Student: What are the two sequences?

Tutor: The target, a Streptomyces hemerythrin domain-containing protein: MPKIDLSRDIHMGQRARLFALAVELGAADISHPGPAADQAERCLAMTQELREHADHEDTFIHQLLRERAPQAADALEAEHVRLDAAFVALDDLARALPARPVDSLADAQHALYLALNEVISAYLAHLHAEETVAMPALWEYARPGCRVRHVVHFVQI

The starting 65-residue minibinder: PLSKELKKKLLEALKDFGGEMKRLVAFLEAMDSSSGGDPYKKIIENLKSSIEKIKEAKKIVREDD

Folding the sequences together gives this model.
């Protein structure tokens, strides 16, 4: 049975979403309040979905990592805490954007763009650590011959 | 064989990751629709393939004794 890396596909989709949003924010016509509000809404939806992904990983992976690679589990949880701080900062700017006066909108959108770049930087580092350290460590300790191992191979978390 | 608790956790994770993939597909398809090309076509195809494979994985887990 060929291996299927489902977390790789999710992570590639998340990267594509983050990069698309950065391009849109950087190219935006900041003289128009409607597009600014749409961008803010997209940022809030994105951070919510990235938080949900992290929660799903913690719920599913946490027990397995704790049992087989506790240091990797500690590092992953610590990284999720740092990421939440970056998400909060972006969310605060996004929520404030619709109330900004038109003549301050350009500066507010640029601040949002920079905060998005900070989230992207932190999130890319997080995804790299998951794919190169945490997932290999979990996989190395999966029990040979267990049906769970075959499902983990199929999912490749 | 899988314990009852591990089976439940695996099915829940497969459902959650499948849902994430479907939402990513919807987002990326909307981005392709508003562009002059299909920049996300391959990523979308890979996600859709993985969504189908999640259905097979759920069957394997459910049928484990």
């Amino acid at each position: 049975m060929p291996k299927i890396d489902l977390s790789r596909d999710i992570h590639m989709g998340q990267r594509a979403r983050l990069f698309a949003l950065a391009v849109e924010l950087g190219a935006a016509d900041i003289s128009h309040p409607g597009p600014a509000a749409d961008q803010a809404e997209r940022c809030l939806a994105m951070t919510q979905e990235l938080r949900e992904h992290a929660d799903h990983e913690d719920t599913f992976i946490h027990q397995l990592l704790r049992e087989r690679a506790p240091q990797a589990a500690d590092a992953l949880e610590a990284e999720h805490v740092r990421l939440d701080a970056a998400f909060v900062a972006l969310d605060d700017l996004a929520r404030a954007l619709p109330a900004r006066p038109v003549d301050s909108l350009a500066d507010a959108q640029h601040a949002l763009y920079l905060a998005l770049n900070e989230v992207i930087s932190a999130y890319l580092a997080h995804l790299h650590a998951e794919e190169t350290v945490a997932m290999p460590a979990l996989w190395e300790y999966a029990r040979p011959g267990c049906r769970v191992r075959h499902v983990v191979h199929f999912v490749q978390i | 064989p899988l314990s009852k608790e591990l089976k439940k956790k695996l099915l829940e994770a497969l459902k959650d990751f499948g849902g994430e993939m479907k939402r990513l597909v919807a987002f990326l398809e909307a981005m392709d629709s508003s562009s002059g090309g299909d920049p996300y076509k391959k990523i979308i195809e890979n996600l859709k393939s993985s969504i189908e494979k999640i259905k097979e994985a759920k069957k394997i887990v459910r049928e484990d004794d």

Student: Where do they meet?

Tutor: The binder's two helices cover a mostly helical site, including the target's hydrophobic Leu6, Ile10 and Phe60 and polar Asp9, His53 and His56. All structures and binding effects here come from computer models, not measurements. Substitutions always name binder residues, and the partners they touch belong to the target.

Student: What does Leu24Arg + Leu28Trp do?

Tutor: Leu24 rests against the target's Ile10, Gly13, Gln14 and Arg17, and Leu28 against Ala16. Predicted affinity falls sharply, and no reliable pose emerges. Charge near Arg17 or added bulk may be responsible.

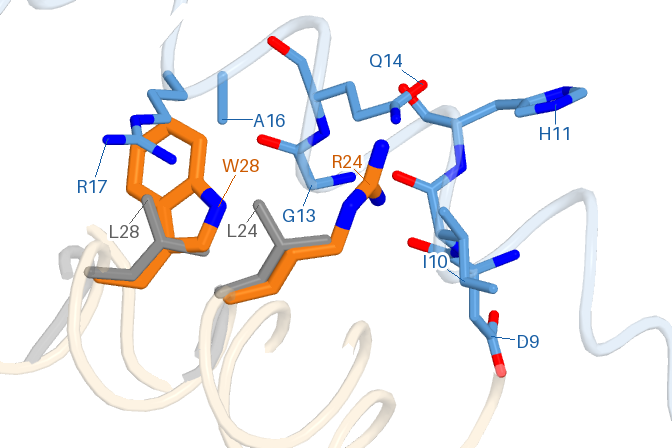
Leu24Arg + Leu28Trp overlaid on the earlier pose near target Ile10, Ala16 and Arg17, with old side chains gray, new ones orange and target residues blue. Throughout, dashed lines are the polar contacts of just the one model drawn; a bond that most other predictions lack is treated as absent in the text.

Student: And Glu20Tyr + Leu28Asn + Ser50Arg + Ala57Leu?

Tutor: Glu20 hydrogen-bonds to His53 and His56, and Ser50 to Asp9; Leu28 touches Ala16, and Ala57 touches Phe154. This variant ranks far worse, with no dependable pose to single out a cause.

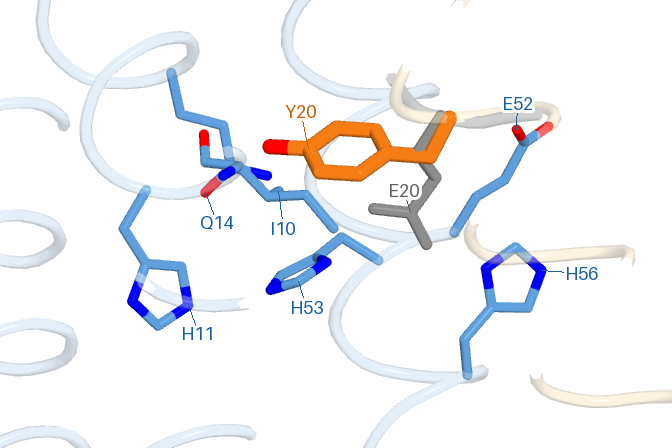
Glu20Tyr overlaid on the earlier pose near target His53 and His56.

Student: What about Leu10Ala + Phe17Met + Glu20Thr + Leu47Asn?

Tutor: Leu10 meets Phe60, Phe17 lies among Ile10, His56, Glu57 and Ile157, Glu20 holds the histidines, and Leu47 meets Asp9. The set is computed to be unfavorable. Met17 shifts toward Leu6 and Thr20 loses both histidine bonds, perhaps outweighing Asn47's new bond to Asp9's backbone.

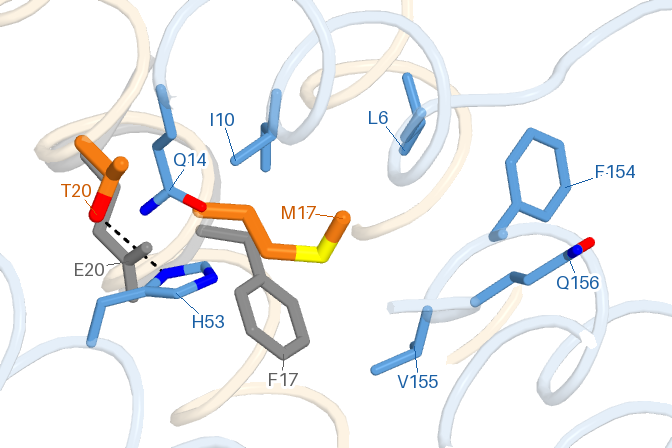
Phe17Met + Glu20Thr near target Leu6, Ile10 and His53.

Student: Glu20Asp + Leu28Ile?

Tutor: These replace the histidine partner and the Ala16 contact with close relatives. Predicted affinity falls. Asp20 keeps both hydrogen bonds but stops packing against His56, while Ile28 moves to Gly13, so reach or shape may matter.

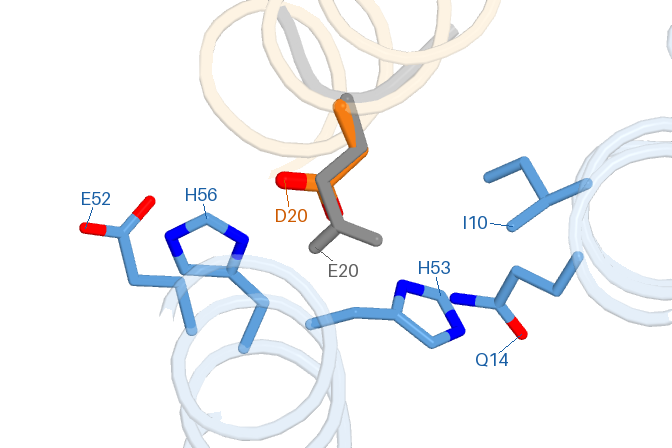
Glu20Asp beside target His53 and His56.

Student: How does Met31Leu + Tyr40Ile fare?

Tutor: Met31 grazes Ala20, Glu24 and Arg42, while Tyr40, in a loop, leans on Ala16. The pair ranks worse. Leu31 settles against Ala20, but Ile40 loses steady contact, possibly the greater cost.

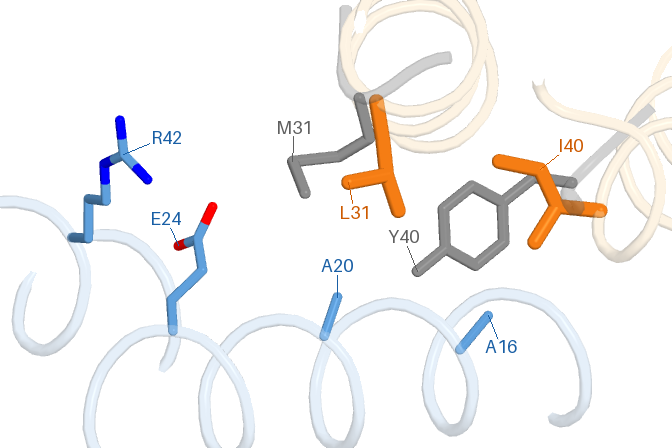
Met31Leu + Tyr40Ile near target Ala16 and Ala20.

Student: Phe17Asn + Leu24Ala?

Tutor: Both original side chains cover the target's Ile10 and surrounding residues. Predicted affinity drops steeply, leaving the pose uncertain. Removing so much hydrophobic surface probably undermines the interface.

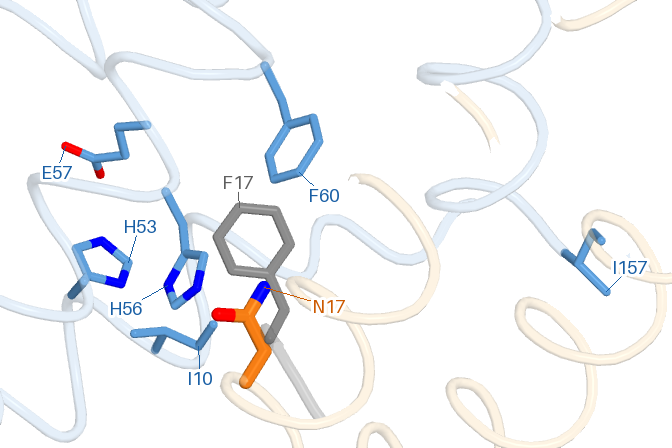
Phe17Asn near target Ile10, His56 and Phe60.

Student: What happens with Met21Ala + Asn46Asp?

Tutor: Met21 contacts Leu6 and Ile10; Asn46 only brushes Asp9. The variant ranks better and becomes the working design. Ala21 makes little contact, but Phe17 gains Leu6 and Leu47 gains Ile10, suggesting room for closer seating. Asp46 puts a like charge near Asp9, which explains no benefit.

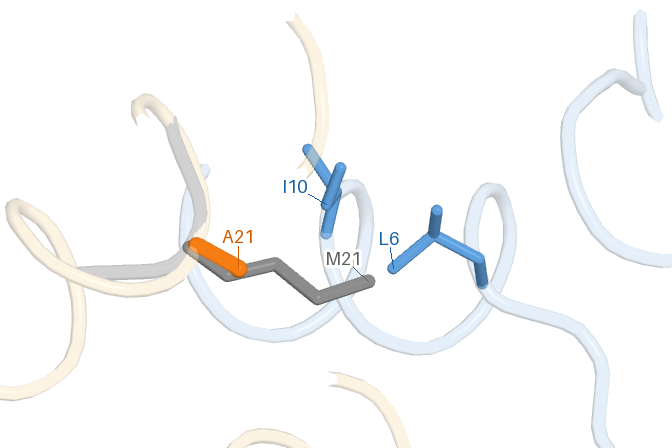
Met21Ala beside target Leu6 and Ile10.

Student: And Asp16Ala + Phe17Tyr + Ala21Gly + Leu24Phe?

Tutor: Asp16 touches His56, and the others gather around Ile10. This is computed to be strongly unfavorable, without a trustworthy pose. A buried hydroxyl, crowding or a glycine-loosened helix could each contribute.

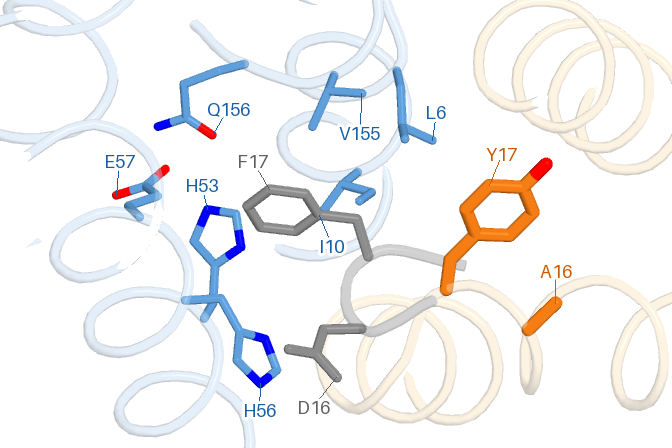
Phe17Tyr + Asp16Ala overlaid on the earlier pose near target Ile10 and His56.

Student: Lys9Phe alone?

Tutor: Lys9, on the first helix, now just skims Thr59, Phe60 and Gln63. Predicted affinity rises, and the working design takes this substitution. Phe9 packs against Phe60, Gln63 and Val151; its ring likely covers this largely nonpolar patch better than a flexible, charged chain.

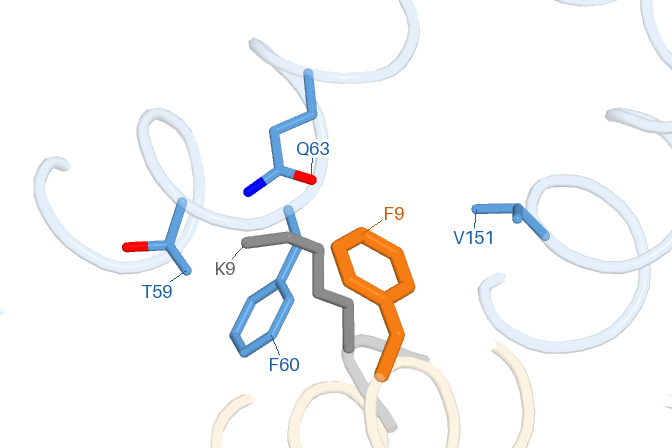
Lys9Phe among target Phe60, Gln63 and Val151.

Student: Leu6Asp + Asp16Ala?

Tutor: The binder's Leu6 touches His150, and Asp16 touches His56 and Phe60. The ranking hardly moves, so neither is kept. Asp6 forms a salt bridge with Arg147 and Ala16 retains both partners; the bridge may merely offset lost packing.

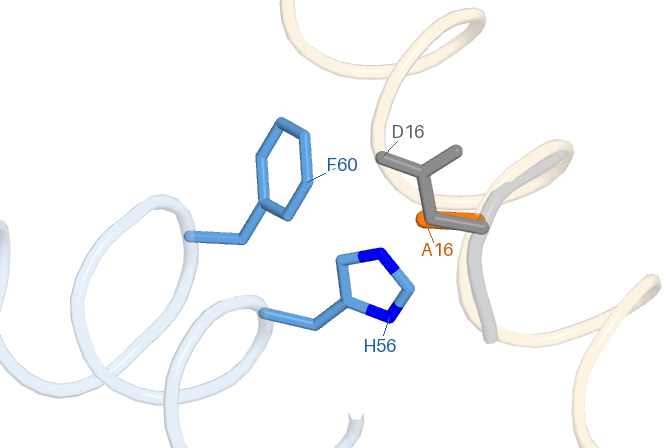
Asp16Ala beside target His56 and Phe60.

Student: What of Phe9Arg + Asp46Asn?

Tutor: Phe9 covers the Phe60 patch, and Asp46 sits near Asp9. The variant ranks far worse. Arg9 still meets Phe60 and hydrogen-bonds to Gln63, but loses Val151, while Asn46 removes the like-charge pairing. Losing the ring is a plausible cause, though not isolated here.

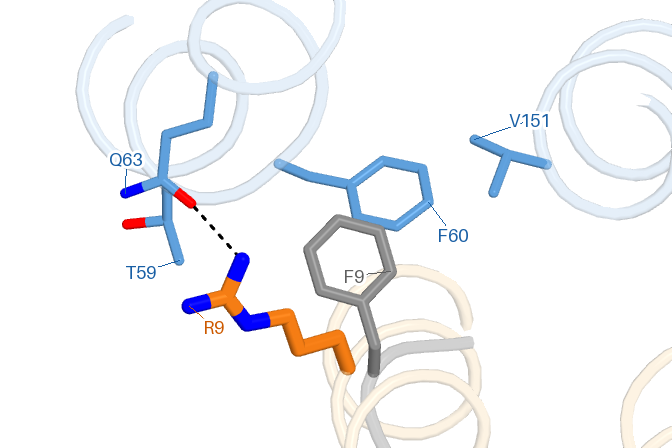
Phe9Arg near target Phe60, Gln63 and Val151.

Student: Leu14Arg + Leu47Asp?

Tutor: Leu14 grazes Phe154, and Leu47, on the second helix, lies against Asp9 and Ile10. Predicted affinity plunges and the pose is unresolved. Both add charge beside hydrophobic residues, and Asp47 might also repel Asp9.

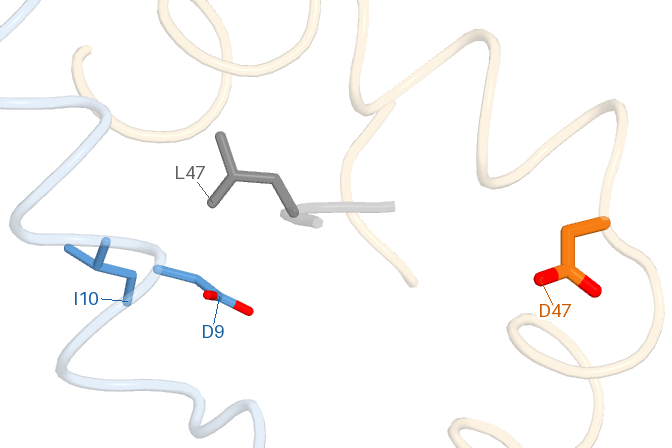
Leu47Asp overlaid on the earlier pose near target Asp9 and Ile10.

Student: How about Phe27His + Asp64Glu?

Tutor: Phe27 rests on Arg17; Asp64 currently has no steady partner. The computed effect is neutral, and the working design stands. His27 keeps Arg17 and hydrogen-bonds to Glu49, but binder Arg23 loses its salt bridge there, perhaps an even trade.

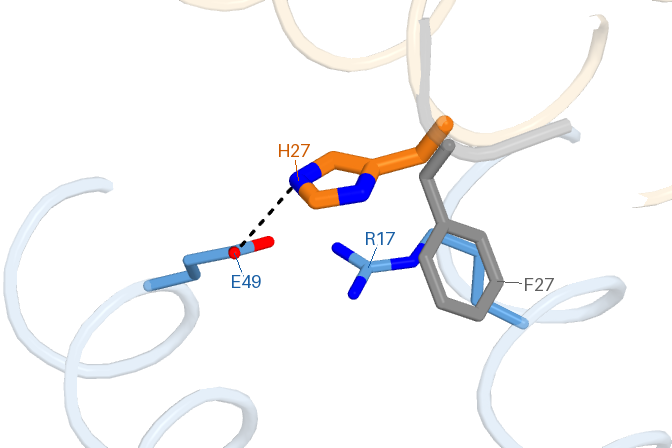
Phe27His beside target Arg17 and Glu49.

Student: Leu6Asp + Asp16Ala + Phe27Leu + Ser34Leu?

Tutor: The first three original residues touch His150, the His56–Phe60 pair and Arg17, respectively; Ser34 has no lasting contact. The combination is computed to be favorable and becomes the working design. Asp6 pairs with Arg147, Leu27 and Met31 both meet Arg17, and Leu34 remains unengaged. Since the first two substitutions were neutral together, the new leucines probably contribute, though the contacts leave unclear how.

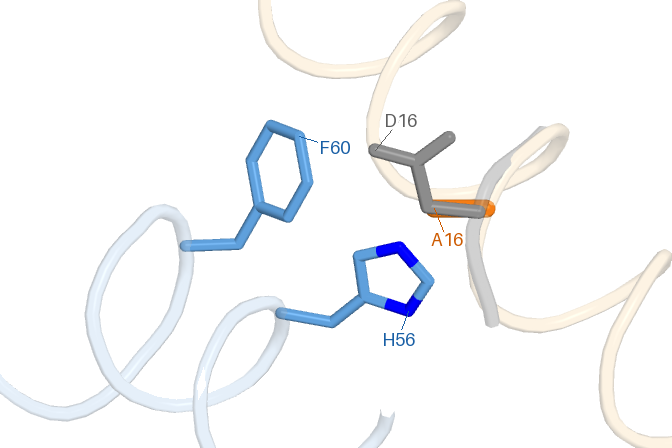
Asp16Ala near target His56 and Phe60.

Student: Glu5Met + Leu10Val + Glu20Gln + Leu24Tyr?

Tutor: Glu5 has no steady partner, Leu10 now touches His150, Glu20 bonds to both histidines, and Leu24 covers Ile10 and Gly13. Predicted affinity falls. Tyr24 adds hydrogen bonds to Gln14 and Glu49, but Gln20 lets go of His56, a loss that may count for more.

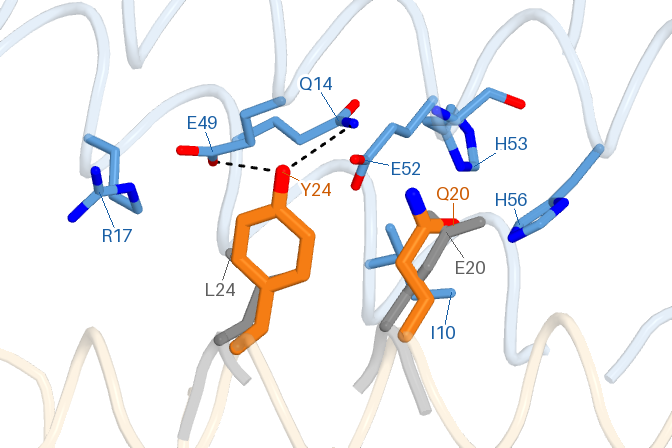
Leu24Tyr + Glu20Gln near target Gln14, Glu49, His53 and His56.

Student: And Lys8Glu + Leu10Ile + Glu12Leu + Ala13Met?

Tutor: Lys8 lacks a regular contact, Leu10 meets His150, and Glu12 and Ala13 meet Phe60. The variant ranks about level and is not adopted. Ile10 on the binder adds Phe154, and Met13 reaches Val151 and Val155, so more contact need not improve the prediction.

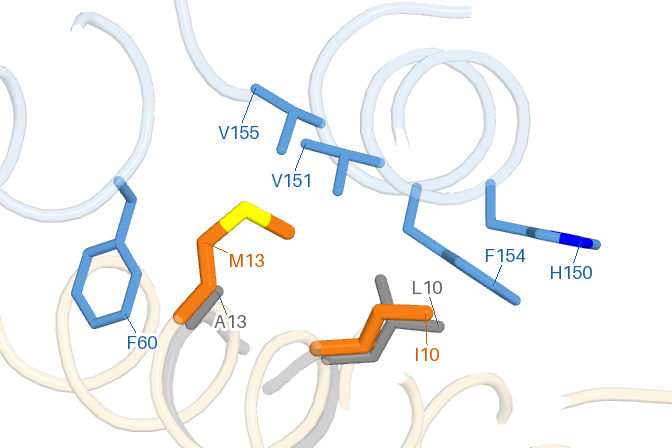
Ala13Met + Leu10Ile near target Phe60, Val151 and Phe154.

Student: Leu2Tyr + Leu47Phe?

Tutor: Leu2, in a loop, touches His150; Leu47 sits on Asp9 and Ile10. The result is computed to be highly unfavorable. Tyr2 adds Met1 and Phe47 reaches Gly13, while binder Leu24 loses Gly13 and Ile43 loses Met12. The ring at 47 may displace its neighbors.

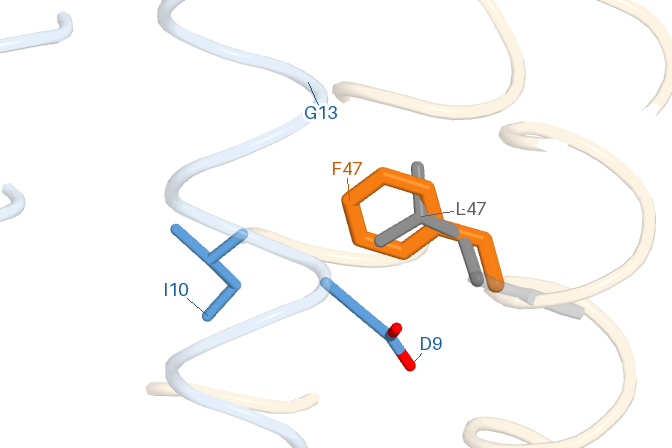
Leu47Phe against target Asp9, Ile10 and Gly13.

Student: What does Ile60Leu change?

Tutor: Ile60, late in the second helix, touches the target's Met1. Predicted affinity holds steady, and Ile60 stays. Leu60 loses that contact while binder Leu10 and Val61 pick up Phe154, suggesting Met1 is dispensable.

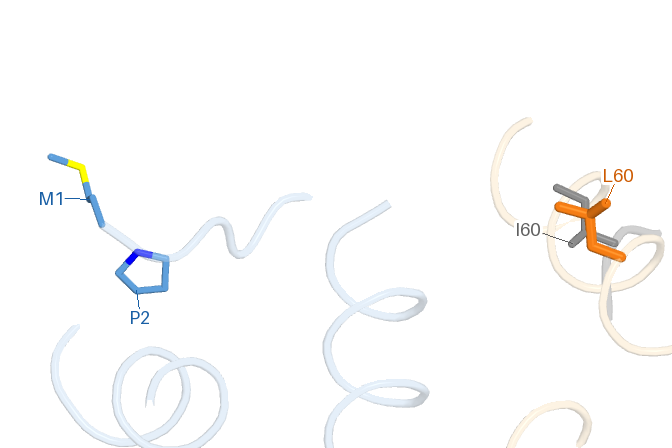
Ile60Leu near target Met1 and Pro2.

Student: Glu5Asp + Ala16Val?

Tutor: Glu5 is unengaged, and Ala16 touches His56. The ranking is essentially unchanged, so the pair is left out. Asp5 finds no partner and Val16 adds Phe60, apparently to little effect.

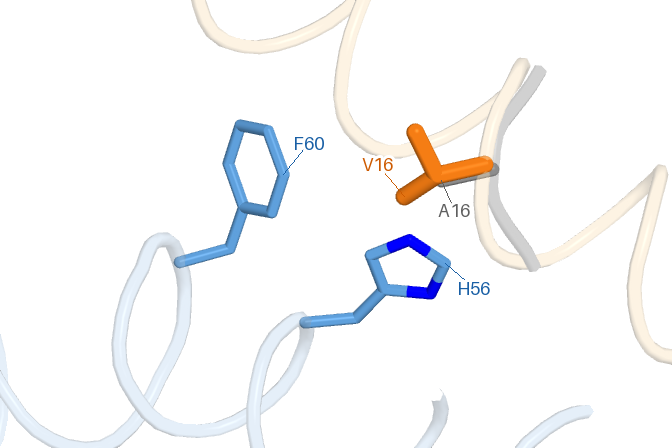
Ala16Val beside target His56 and Phe60.

Student: Which design ranks best overall?

Tutor: The one carrying Leu6Asp + Lys9Phe + Asp16Ala + Met21Ala + Phe27Leu + Ser34Leu + Asn46Asp. It ranks far better than the start, with a confidently modelled interface.

Its sequence is: PLSKEDKKFLLEALKAFGGEAKRLVALLEAMDSLSGGDPYKKIIEDLKSSIEKIKEAKKIVREDD

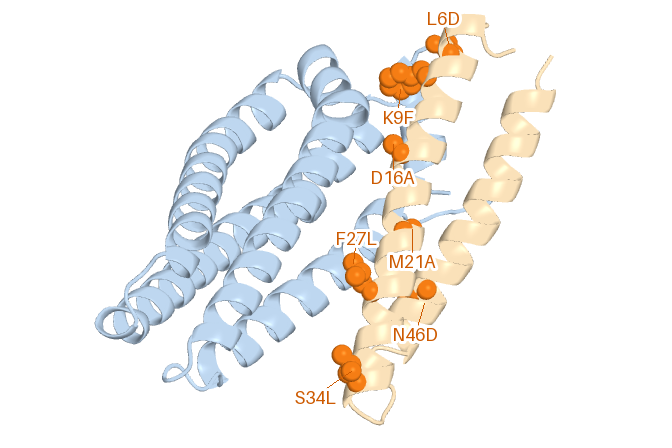
The final complex, with the target pale blue, the binder pale orange and side chains differing from the start as orange spheres.

Student: So what does this target want from a binder?

Tutor: The predictions favor a hydrophobic center with polar anchors. Phenylalanine at binder position 9, against the target's Phe60, has the clearest support, since it helps on its own. Evidence elsewhere comes mostly from combined substitutions. It favors Phe17, Leu24 and Leu47 around the target's Ile10, with a small alanine at 21. Glutamate at 20 should reach both His53 and His56; every variant replacing it ranks worse.

At the margins, the best design pairs Asp6 with Arg147, Arg23 with Glu52 and Ser50 with Asp9, and keeps Tyr40 on Ala16. Binder positions 16 and 27 appear tolerant. The predictions argue against charged residues at 9, 24 or 47, polar replacements at 17, and larger rings at 24 or 47, even when they add contacts.